The target is an anti-sigma regulatory factor (a Ser/Thr protein kinase) from Treponema: MPVKIFEAADENLEAVNDFIHEQIKPFSCHSQTLFQIDLAVEEIFVNISHYAYSPDKGTVQIDCSVEKTSDAPAKLTVSFTDSGKAFNPLEKPDPDITASVEEREIGGLGIFLTKKYMDTVSYVRKNNRNVLTITKTIS

The starting binder is a 117-residue nanobody (VHH): QLQLVESGGGLVQAGGSLRLSCTASGSISSMGWFRQGPGKEREFVAYIFSISGSIYYADSVKGRFTISRDNAKNTLYLQMNSLKSEDTAVYYCAAKGIGRNARQIVWGKGTRVTVSS

Modelled complex:
């Protein structure tokens, strides 16, 4: 199973996308599906980069694999593991007393699109680590 | 606070063209266009990822629509050519702000496009 560790910083998003796209490339994924994957990956990775370790720095481990059996379409699985603060992006964040109602709803719309486009999105907090996993049928 | 204002919608004959604009009030990283037809869910049309530089189009508009940005004006454009009746929808701009601690995807109020036969 391919695994890579990145600094959790916005400038590494392109490298993260490259790592994931390398696993997808053999399966001739449609551009709409790549858009949906990239949208989800950006939401998740930027979230970790901005929230998980703030104001400190940290890393994220990304596990990425594609499973293909003769009987089923190819299925992408991507897991994001960090050792930062507990934060489940699938739940509404604690209220920020300075944030407007529209900001909270709009932030929820970002994760809403992620949930809409992915087959599954799951979160677990265990052993002081956040693990967020997405799956998507790609061919 | 980041706000998006769409303009350029209207009534146009099939085969015609329109150009939509979306102006952002603050710093943004990626932007795109979505649309919602009568009785339908909001669907992806076109998107620019500014960090990766990737541009994506929905299959239904590929070759007819072109997304672009003018960074000096903080404005996103959608050039829509060879319009069809199925392109009738409210078109929404969406943008992701450049981060402080708050993460945001912001939607505009929408601009209506009606394509008549």

The site is mostly helical. The target offers hydrophobic Leu34, Phe35 and Leu39 beside acidic Asp38, Glu42 and Glu43, with Leu13 on another helix and Leu109 in a glycine-rich loop. Numbering is sequential along each chain and follows no antibody scheme.

All structures and binding outcomes here are computer predictions, not measurements. Each trial makes substitutions in the running best, initially the starting nanobody, and only improvements carry forward.

## Trial 1: Ser30 and Arg103

Binder Ser30 grazes target Glu42, while binder Arg103 hydrogen-bonds to target Asn47. Does p.Ser30Arg + p.Arg103Tyr weaken predicted binding?

Result: Yes, it does. No reliable pose emerges, so contacts cannot show which substitution is responsible.

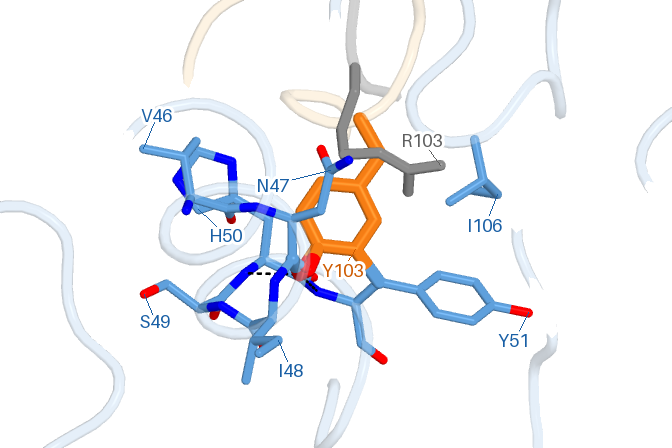
Binder p.Arg103Tyr near target Asn47 and Tyr51, with the old side chain gray, the new one orange and target residues blue. In every panel, a dashed line is a polar contact in that particular model; the discussion ignores those that don't recur across predictions.

## Trial 2: Ser52

Binder Ser52 only brushes target Asn17. Does p.Ser52Thr compromise modelled recognition of the target?

Result: No, predicted recognition improves, and Thr52 is kept. It rests against target Leu13 and Glu14, probably because its extra methyl group supplies packing surface that serine lacks.

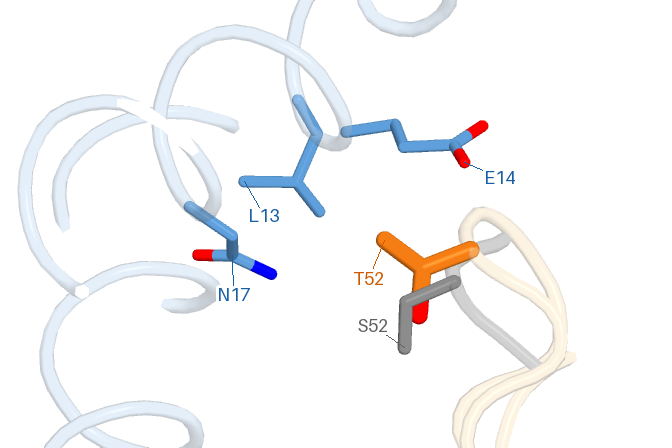
Binder p.Ser52Thr beside target Leu13, Glu14 and Asn17.

## Trial 3: Ser30 and Tyr47

Binder Ser30 now hydrogen-bonds to target Glu42, and binder Tyr47 lies against target Phe35 and Leu39. True or false: relative to the running best, p.Ser30Glu + p.Tyr47Val would favor predicted binding.

Result: False; it is predicted to disfavor binding. In a different pose, Val47 meets target Leu109 and Leu113, while Glu30 hydrogen-bonds to the target's loop backbone but sits near its Glu43. Charge repulsion and lost aromatic packing may both contribute.

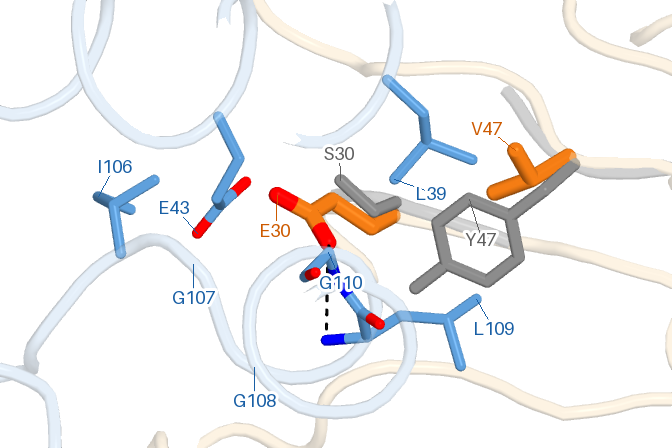
Binder p.Ser30Glu + p.Tyr47Val near target Glu43 and Leu109, with the old binder laid onto the new pose.

## Trial 4: Phe49 and Ile51

Binder Phe49 touches target Phe35, Asp38, Leu39 and Glu42; binder Ile51 touches target Asp10 and Leu13. Would p.Phe49Ser + p.Ile51Ala be a step backward?

Result: Yes, predicted binding worsens greatly. The binder cannot be placed with confidence, plausibly because the smaller side chains give up too much hydrophobic surface.

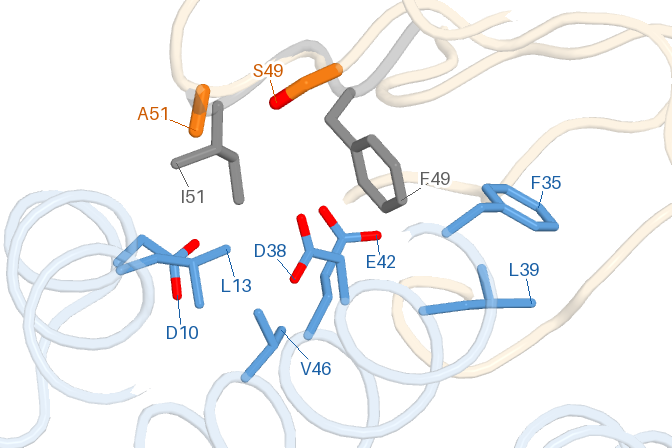
Binder p.Phe49Ser + p.Ile51Ala, overlaid on the earlier pose near target Leu13 and Phe35.

## Trial 5: Thr52 and Gln104

Binder Thr52 contacts target Leu13 and Glu14, and binder Gln104 contacts target Ile106. Would p.Thr52Ser + p.Gln104Ala disrupt modelled binding?

Result: Yes, predicted binding suffers. The pose shifts, and Ala104 reaches target Ile106 and Gly107, but Ser52 has no steady partner. Losing threonine's methyl group is a likely cost, consistent with trial 2.

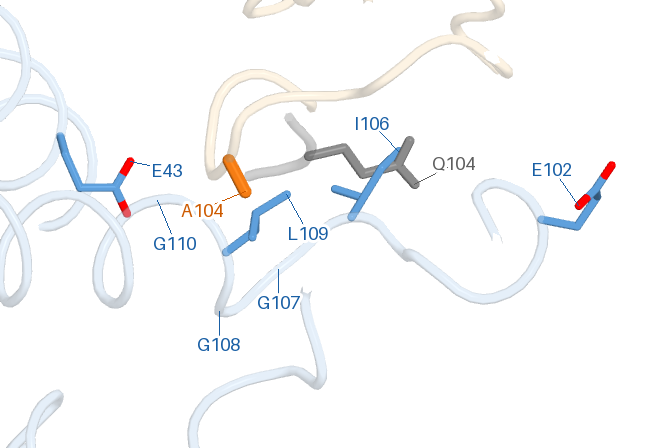
Binder p.Gln104Ala beside target Ile106 and Gly107.

## Trial 6: Phe49 and Tyr56

Binder Phe49 and Tyr56 both lean on target Phe35, and the tyrosine also hydrogen-bonds to target Asp38. What does p.Phe49Asn + p.Tyr56Asn do to predicted binding?

Result: It sharply weakens predicted binding, leaving no dependable pose. Small, polar asparagines are probably poor replacements for rings covering a hydrophobic patch.

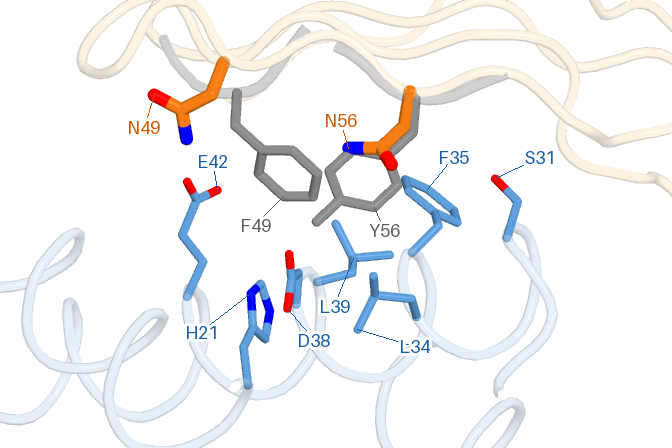
Binder p.Phe49Asn + p.Tyr56Asn, overlaid on the earlier pose near target Phe35 and Asp38.

## Trial 7: Ile51 and Ala102

Binder Ile51 sits against target Asp10 and Leu13, while binder Ala102 has no consistent contact. Does p.Ile51Leu + p.Ala102Gly weaken predicted binding?

Result: No, it strengthens predicted binding, and both substitutions stay. Leu51 keeps the same partners, Gly102 still has none, and binder Tyr56 gains packing against target Asp38. A better side-chain fit or a freer backbone could help, but the contacts do not settle it.

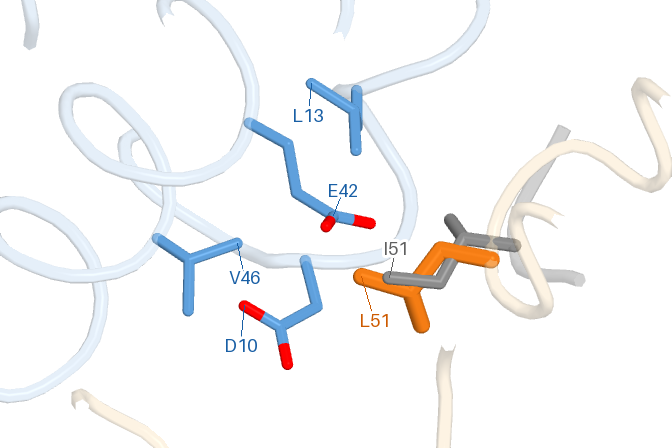
Binder p.Ile51Leu beside target Asp10 and Leu13.

## Trial 8: Phe49 and Tyr56

The rings of binder Phe49 and Tyr56 both cover target Phe35 and Asp38. Does p.Phe49Met + p.Tyr56Ile compromise modelled recognition?

Result: Yes, predicted recognition is severely compromised, and the binder's placement is uncertain. Both replacements are hydrophobic, which suggests that shape also matters at one or both positions.

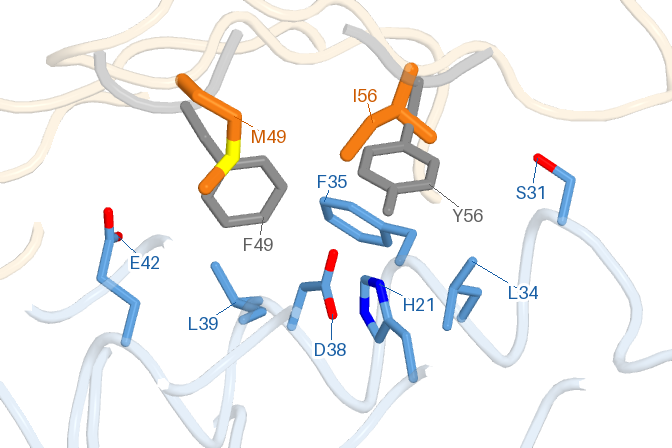
Binder p.Phe49Met + p.Tyr56Ile, overlaid on the earlier pose near target Leu34, Phe35 and Leu39.

## Trial 9: Tyr56 and Arg103

Binder Tyr56 hydrogen-bonds to target Asp38; binder Arg103 hydrogen-bonds to target Asn47 and touches target Tyr51. True or false: p.Tyr56Ile + p.Arg103Tyr would improve predicted binding over the running best.

Result: False; it is predicted to disfavor binding strongly. Losing those hydrogen bonds may matter, but there is no trustworthy pose to check.

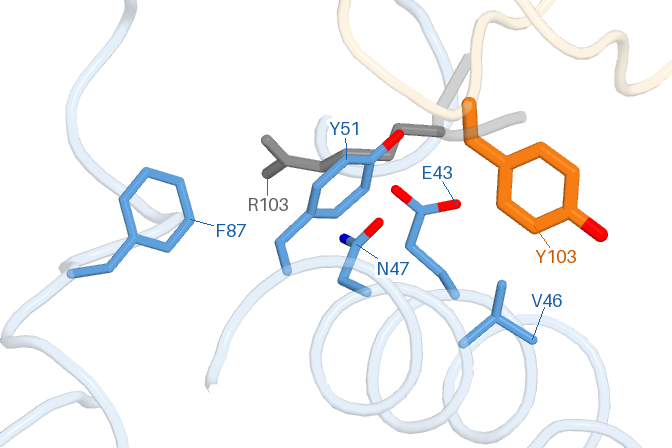
Binder p.Arg103Tyr, overlaid on the earlier pose near target Asn47 and Tyr51.

## Trial 10: Leu51 and Ile105

Binder Leu51 meets target Asp10 and Leu13, and binder Ile105 meets target Gly110. Would p.Leu51Arg + p.Ile105His be a step backward?

Result: Yes, modelled binding worsens. Both positions keep their partners, but binder Thr52 loses contact with target Leu13. The more polar replacements may suit these packing roles less well.

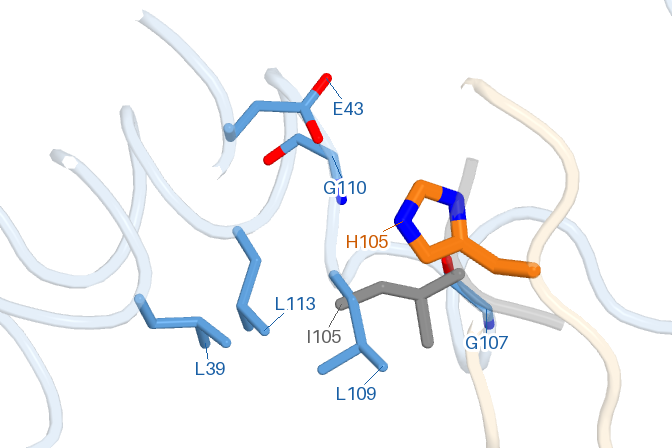
Binder p.Ile105His near target Leu109 and Gly110.

## Trial 11: Tyr56 and Gln104

Binder Tyr56 covers target Leu34, Phe35 and Asp38, while binder Gln104 currently lacks a stable contact. Would p.Tyr56Ile + p.Gln104Tyr disrupt modelled binding?

Result: No, it enhances predicted binding, and both carry forward. In a shifted pose, Ile56 preserves the packing without the hydrogen bond, and Tyr104 reaches target Leu109. Binder Arg103 gains a salt bridge to target Glu43. Since Ile56 also appears in two much poorer variants, its success probably depends on context, here Tyr104 with binder Phe49 and Arg103 intact.

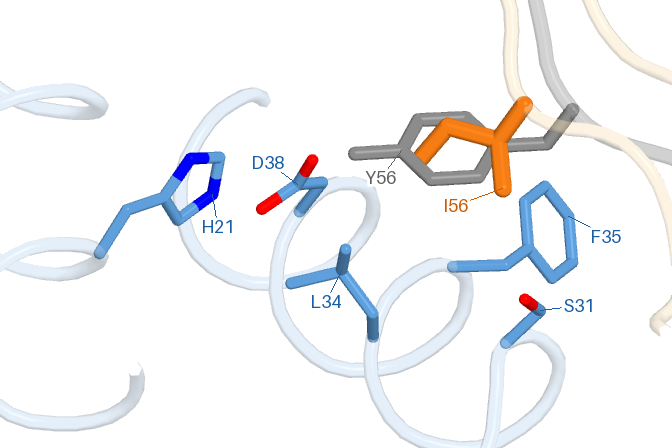
Binder p.Tyr56Ile beside target Leu34, Phe35 and Asp38.

## Trial 12: Ile56, Ile98 and Arg103

Binder Ile56 covers the target's Phe35 patch, binder Ile98 has no steady partner, and binder Arg103 engages target Glu43, Val46, Asn47 and Gly110. What does p.Ile56Tyr + p.Ile98Gly + p.Arg103Tyr do to predicted binding?

Result: It weakens predicted binding. Tyr56 regains its hydrogen bond to target Asp38 and Gly98 stays unengaged, but Tyr103 retains only target Val46. Losing arginine's salt bridge and hydrogen bonds plausibly outweighs the gain.

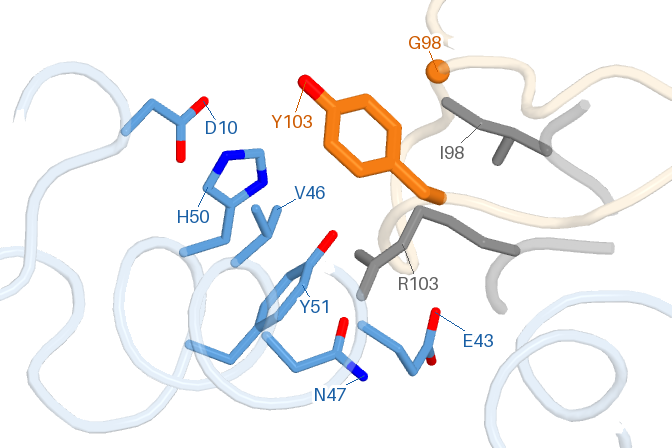
Binder p.Ile98Gly + p.Arg103Tyr with target Glu43, Val46 and Asn47.

## Trial 13: Tyr47 and Asn101

Binder Tyr47 rests on target Phe35 and Leu39, and binder Asn101 on target Leu109. Does p.Tyr47Met + p.Asn101Lys weaken predicted binding?

Result: Yes, predicted binding falls steeply, with no convincing pose. Removing the ring may be costly, as suspected in trial 3, though the new lysine could also be responsible.

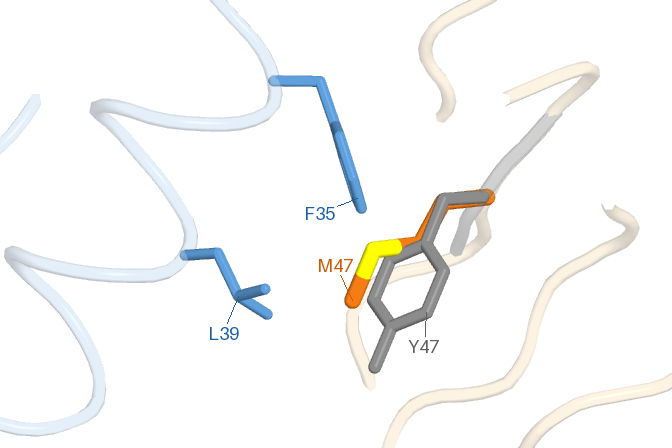
Binder p.Tyr47Met, overlaid on the earlier pose near target Phe35 and Leu39.

## Trial 14: Lys96, Arg103 and Ile105

Binder Lys96 forms salt bridges with target Glu42 and Glu43, sharing the latter with binder Arg103. Binder Ile105 contacts target Gly108 and Leu113. Does p.Lys96Glu + p.Arg103Tyr + p.Ile105Asp compromise modelled recognition?

Result: Yes, predicted recognition is badly compromised. In a different pose, Tyr103 touches target Asn47 and Tyr51, Asp105 hydrogen-bonds to the target's loop backbone, and Glu96 lies near target Glu43. Trading positive charges for negative ones probably works against this acidic surface.

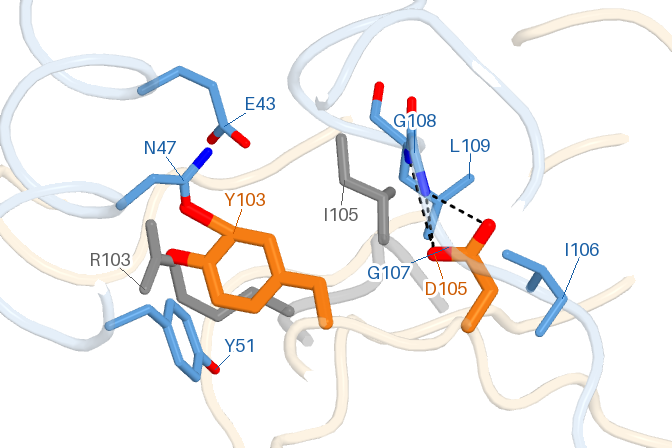
Binder p.Arg103Tyr + p.Ile105Asp near target Asn47, Tyr51 and Leu109.

## Trial 15: Ser29, Ile56 and Ile105

Binder Ser29 has no lasting contact, binder Ile56 covers the target's Phe35 patch, and binder Ile105 meets target Gly108 and Leu113. True or false: relative to the running best, p.Ser29Tyr + p.Ile56Tyr + p.Ile105Tyr would favor predicted binding.

Result: True, predicted binding improves, and all three are kept. The pose shifts, Tyr29 lies against target Glu42 and Val46, and Tyr56 again hydrogen-bonds to target Asp38. Tyr105 nestles among target Asp94, Pro95, Leu109 and Gly110 while hydrogen-bonding to target Glu43. Tyrosine's broad ring and hydroxyl probably suit this mixed surface, though no single substitution can take the credit.

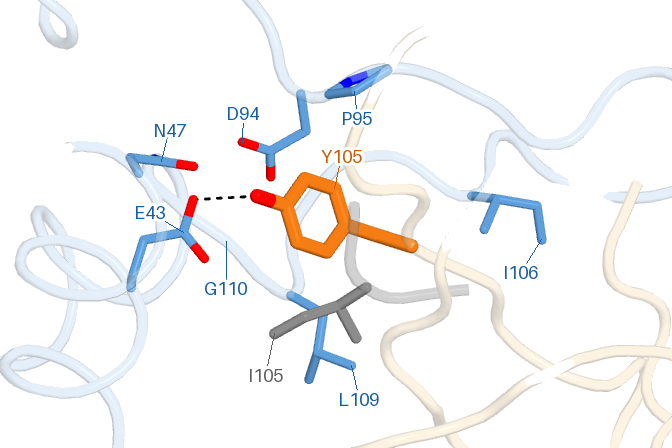
Binder p.Ile105Tyr near target Glu43, Pro95 and Leu109, with the old binder laid onto the new pose.

## Trial 16: Ser30

Binder Ser30 hydrogen-bonds to target Glu42. Would p.Ser30Arg be a step backward?

Result: Yes, predicted binding becomes far worse. Arg30 forms salt bridges with target Glu42 and Glu43, but the pose shifts and binder Lys96 loses its bridge to target Glu42. Arginine may crowd a site that lysine already serves. With glutamate also faring poorly in trial 3, small size may matter more here than charge.

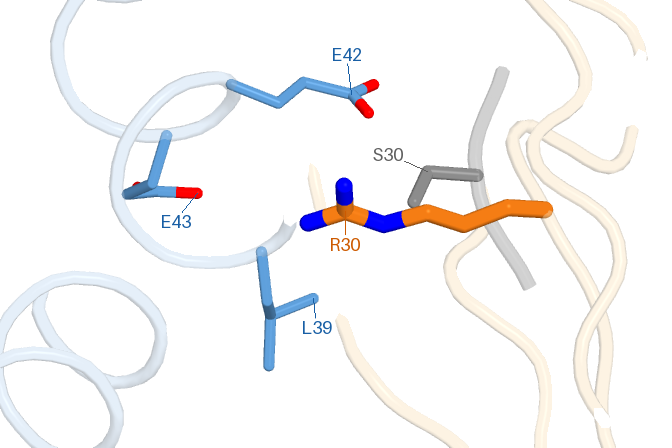
Binder p.Ser30Arg beside target Glu42 and Glu43.

## Trial 17: Ser30, Arg103 and Tyr105

Binder Ser30 hydrogen-bonds to target Glu42, binder Arg103 touches target Val46 and His50, and binder Tyr105 spans target Glu43 and the nearby loops. Would p.Ser30Arg + p.Arg103Tyr + p.Tyr105Asp disrupt modelled binding?

Result: Yes, predicted binding is heavily disrupted, and no clear pose remains. Arg30 alone could explain this, and replacing a ring with an acid near target Glu43 may add to it.

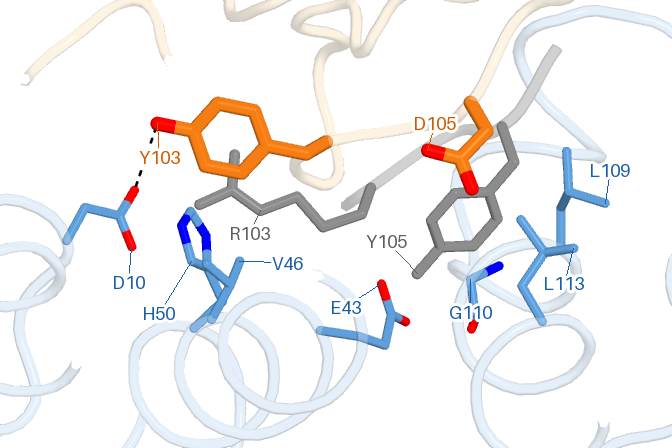
Binder p.Arg103Tyr + p.Tyr105Asp with target Glu43, Val46 and Leu109.

## The overall best

The trial 15 design ranks highest, with predicted binding far better than the start and a confidently modelled interface. It carries p.Ser29Tyr + p.Ile51Leu + p.Ser52Thr + p.Ala102Gly + p.Gln104Tyr + p.Ile105Tyr.

Its sequence is: QLQLVESGGGLVQAGGSLRLSCTASGSIYSMGWFRQGPGKEREFVAYIFSLTGSIYYADSVKGRFTISRDNAKNTLYLQMNSLKSEDTAVYYCAAKGIGRNGRYYVWGKGTRVTVSS

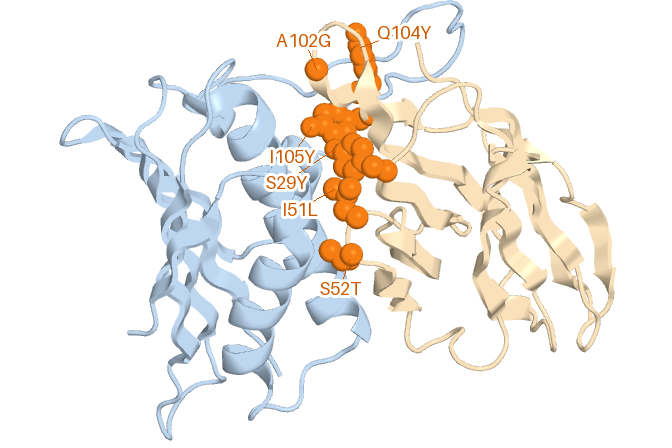
The final complex, with the target pale blue, the binder pale orange and side chains that differ from the start as orange spheres.

## What this target wants

The predictions favor aromatic cover over target Phe35 and its neighbors, supplied by binder Phe44, Tyr47, Phe49 and Tyr56. Position 56 can accept isoleucine in some contexts. Around target Leu13, they favor a hydrophobic residue at binder position 51 and threonine at 52, the only gain isolated by a single substitution.

At target Glu42 and Glu43, the favored binder arrangement is a positive Lys96, a small hydrogen-bonding Ser30, and tyrosines at 29 and 105, the latter also reaching the target's loops. Arginine looks preferable at binder position 103: every variant with tyrosine there ranks lower, although each carries other substitutions too.

For the binder, the predictions argue against arginine at 30 and, from combined substitutions, against removing the rings at 47 or 49 or placing acids at 30, 96 or 105.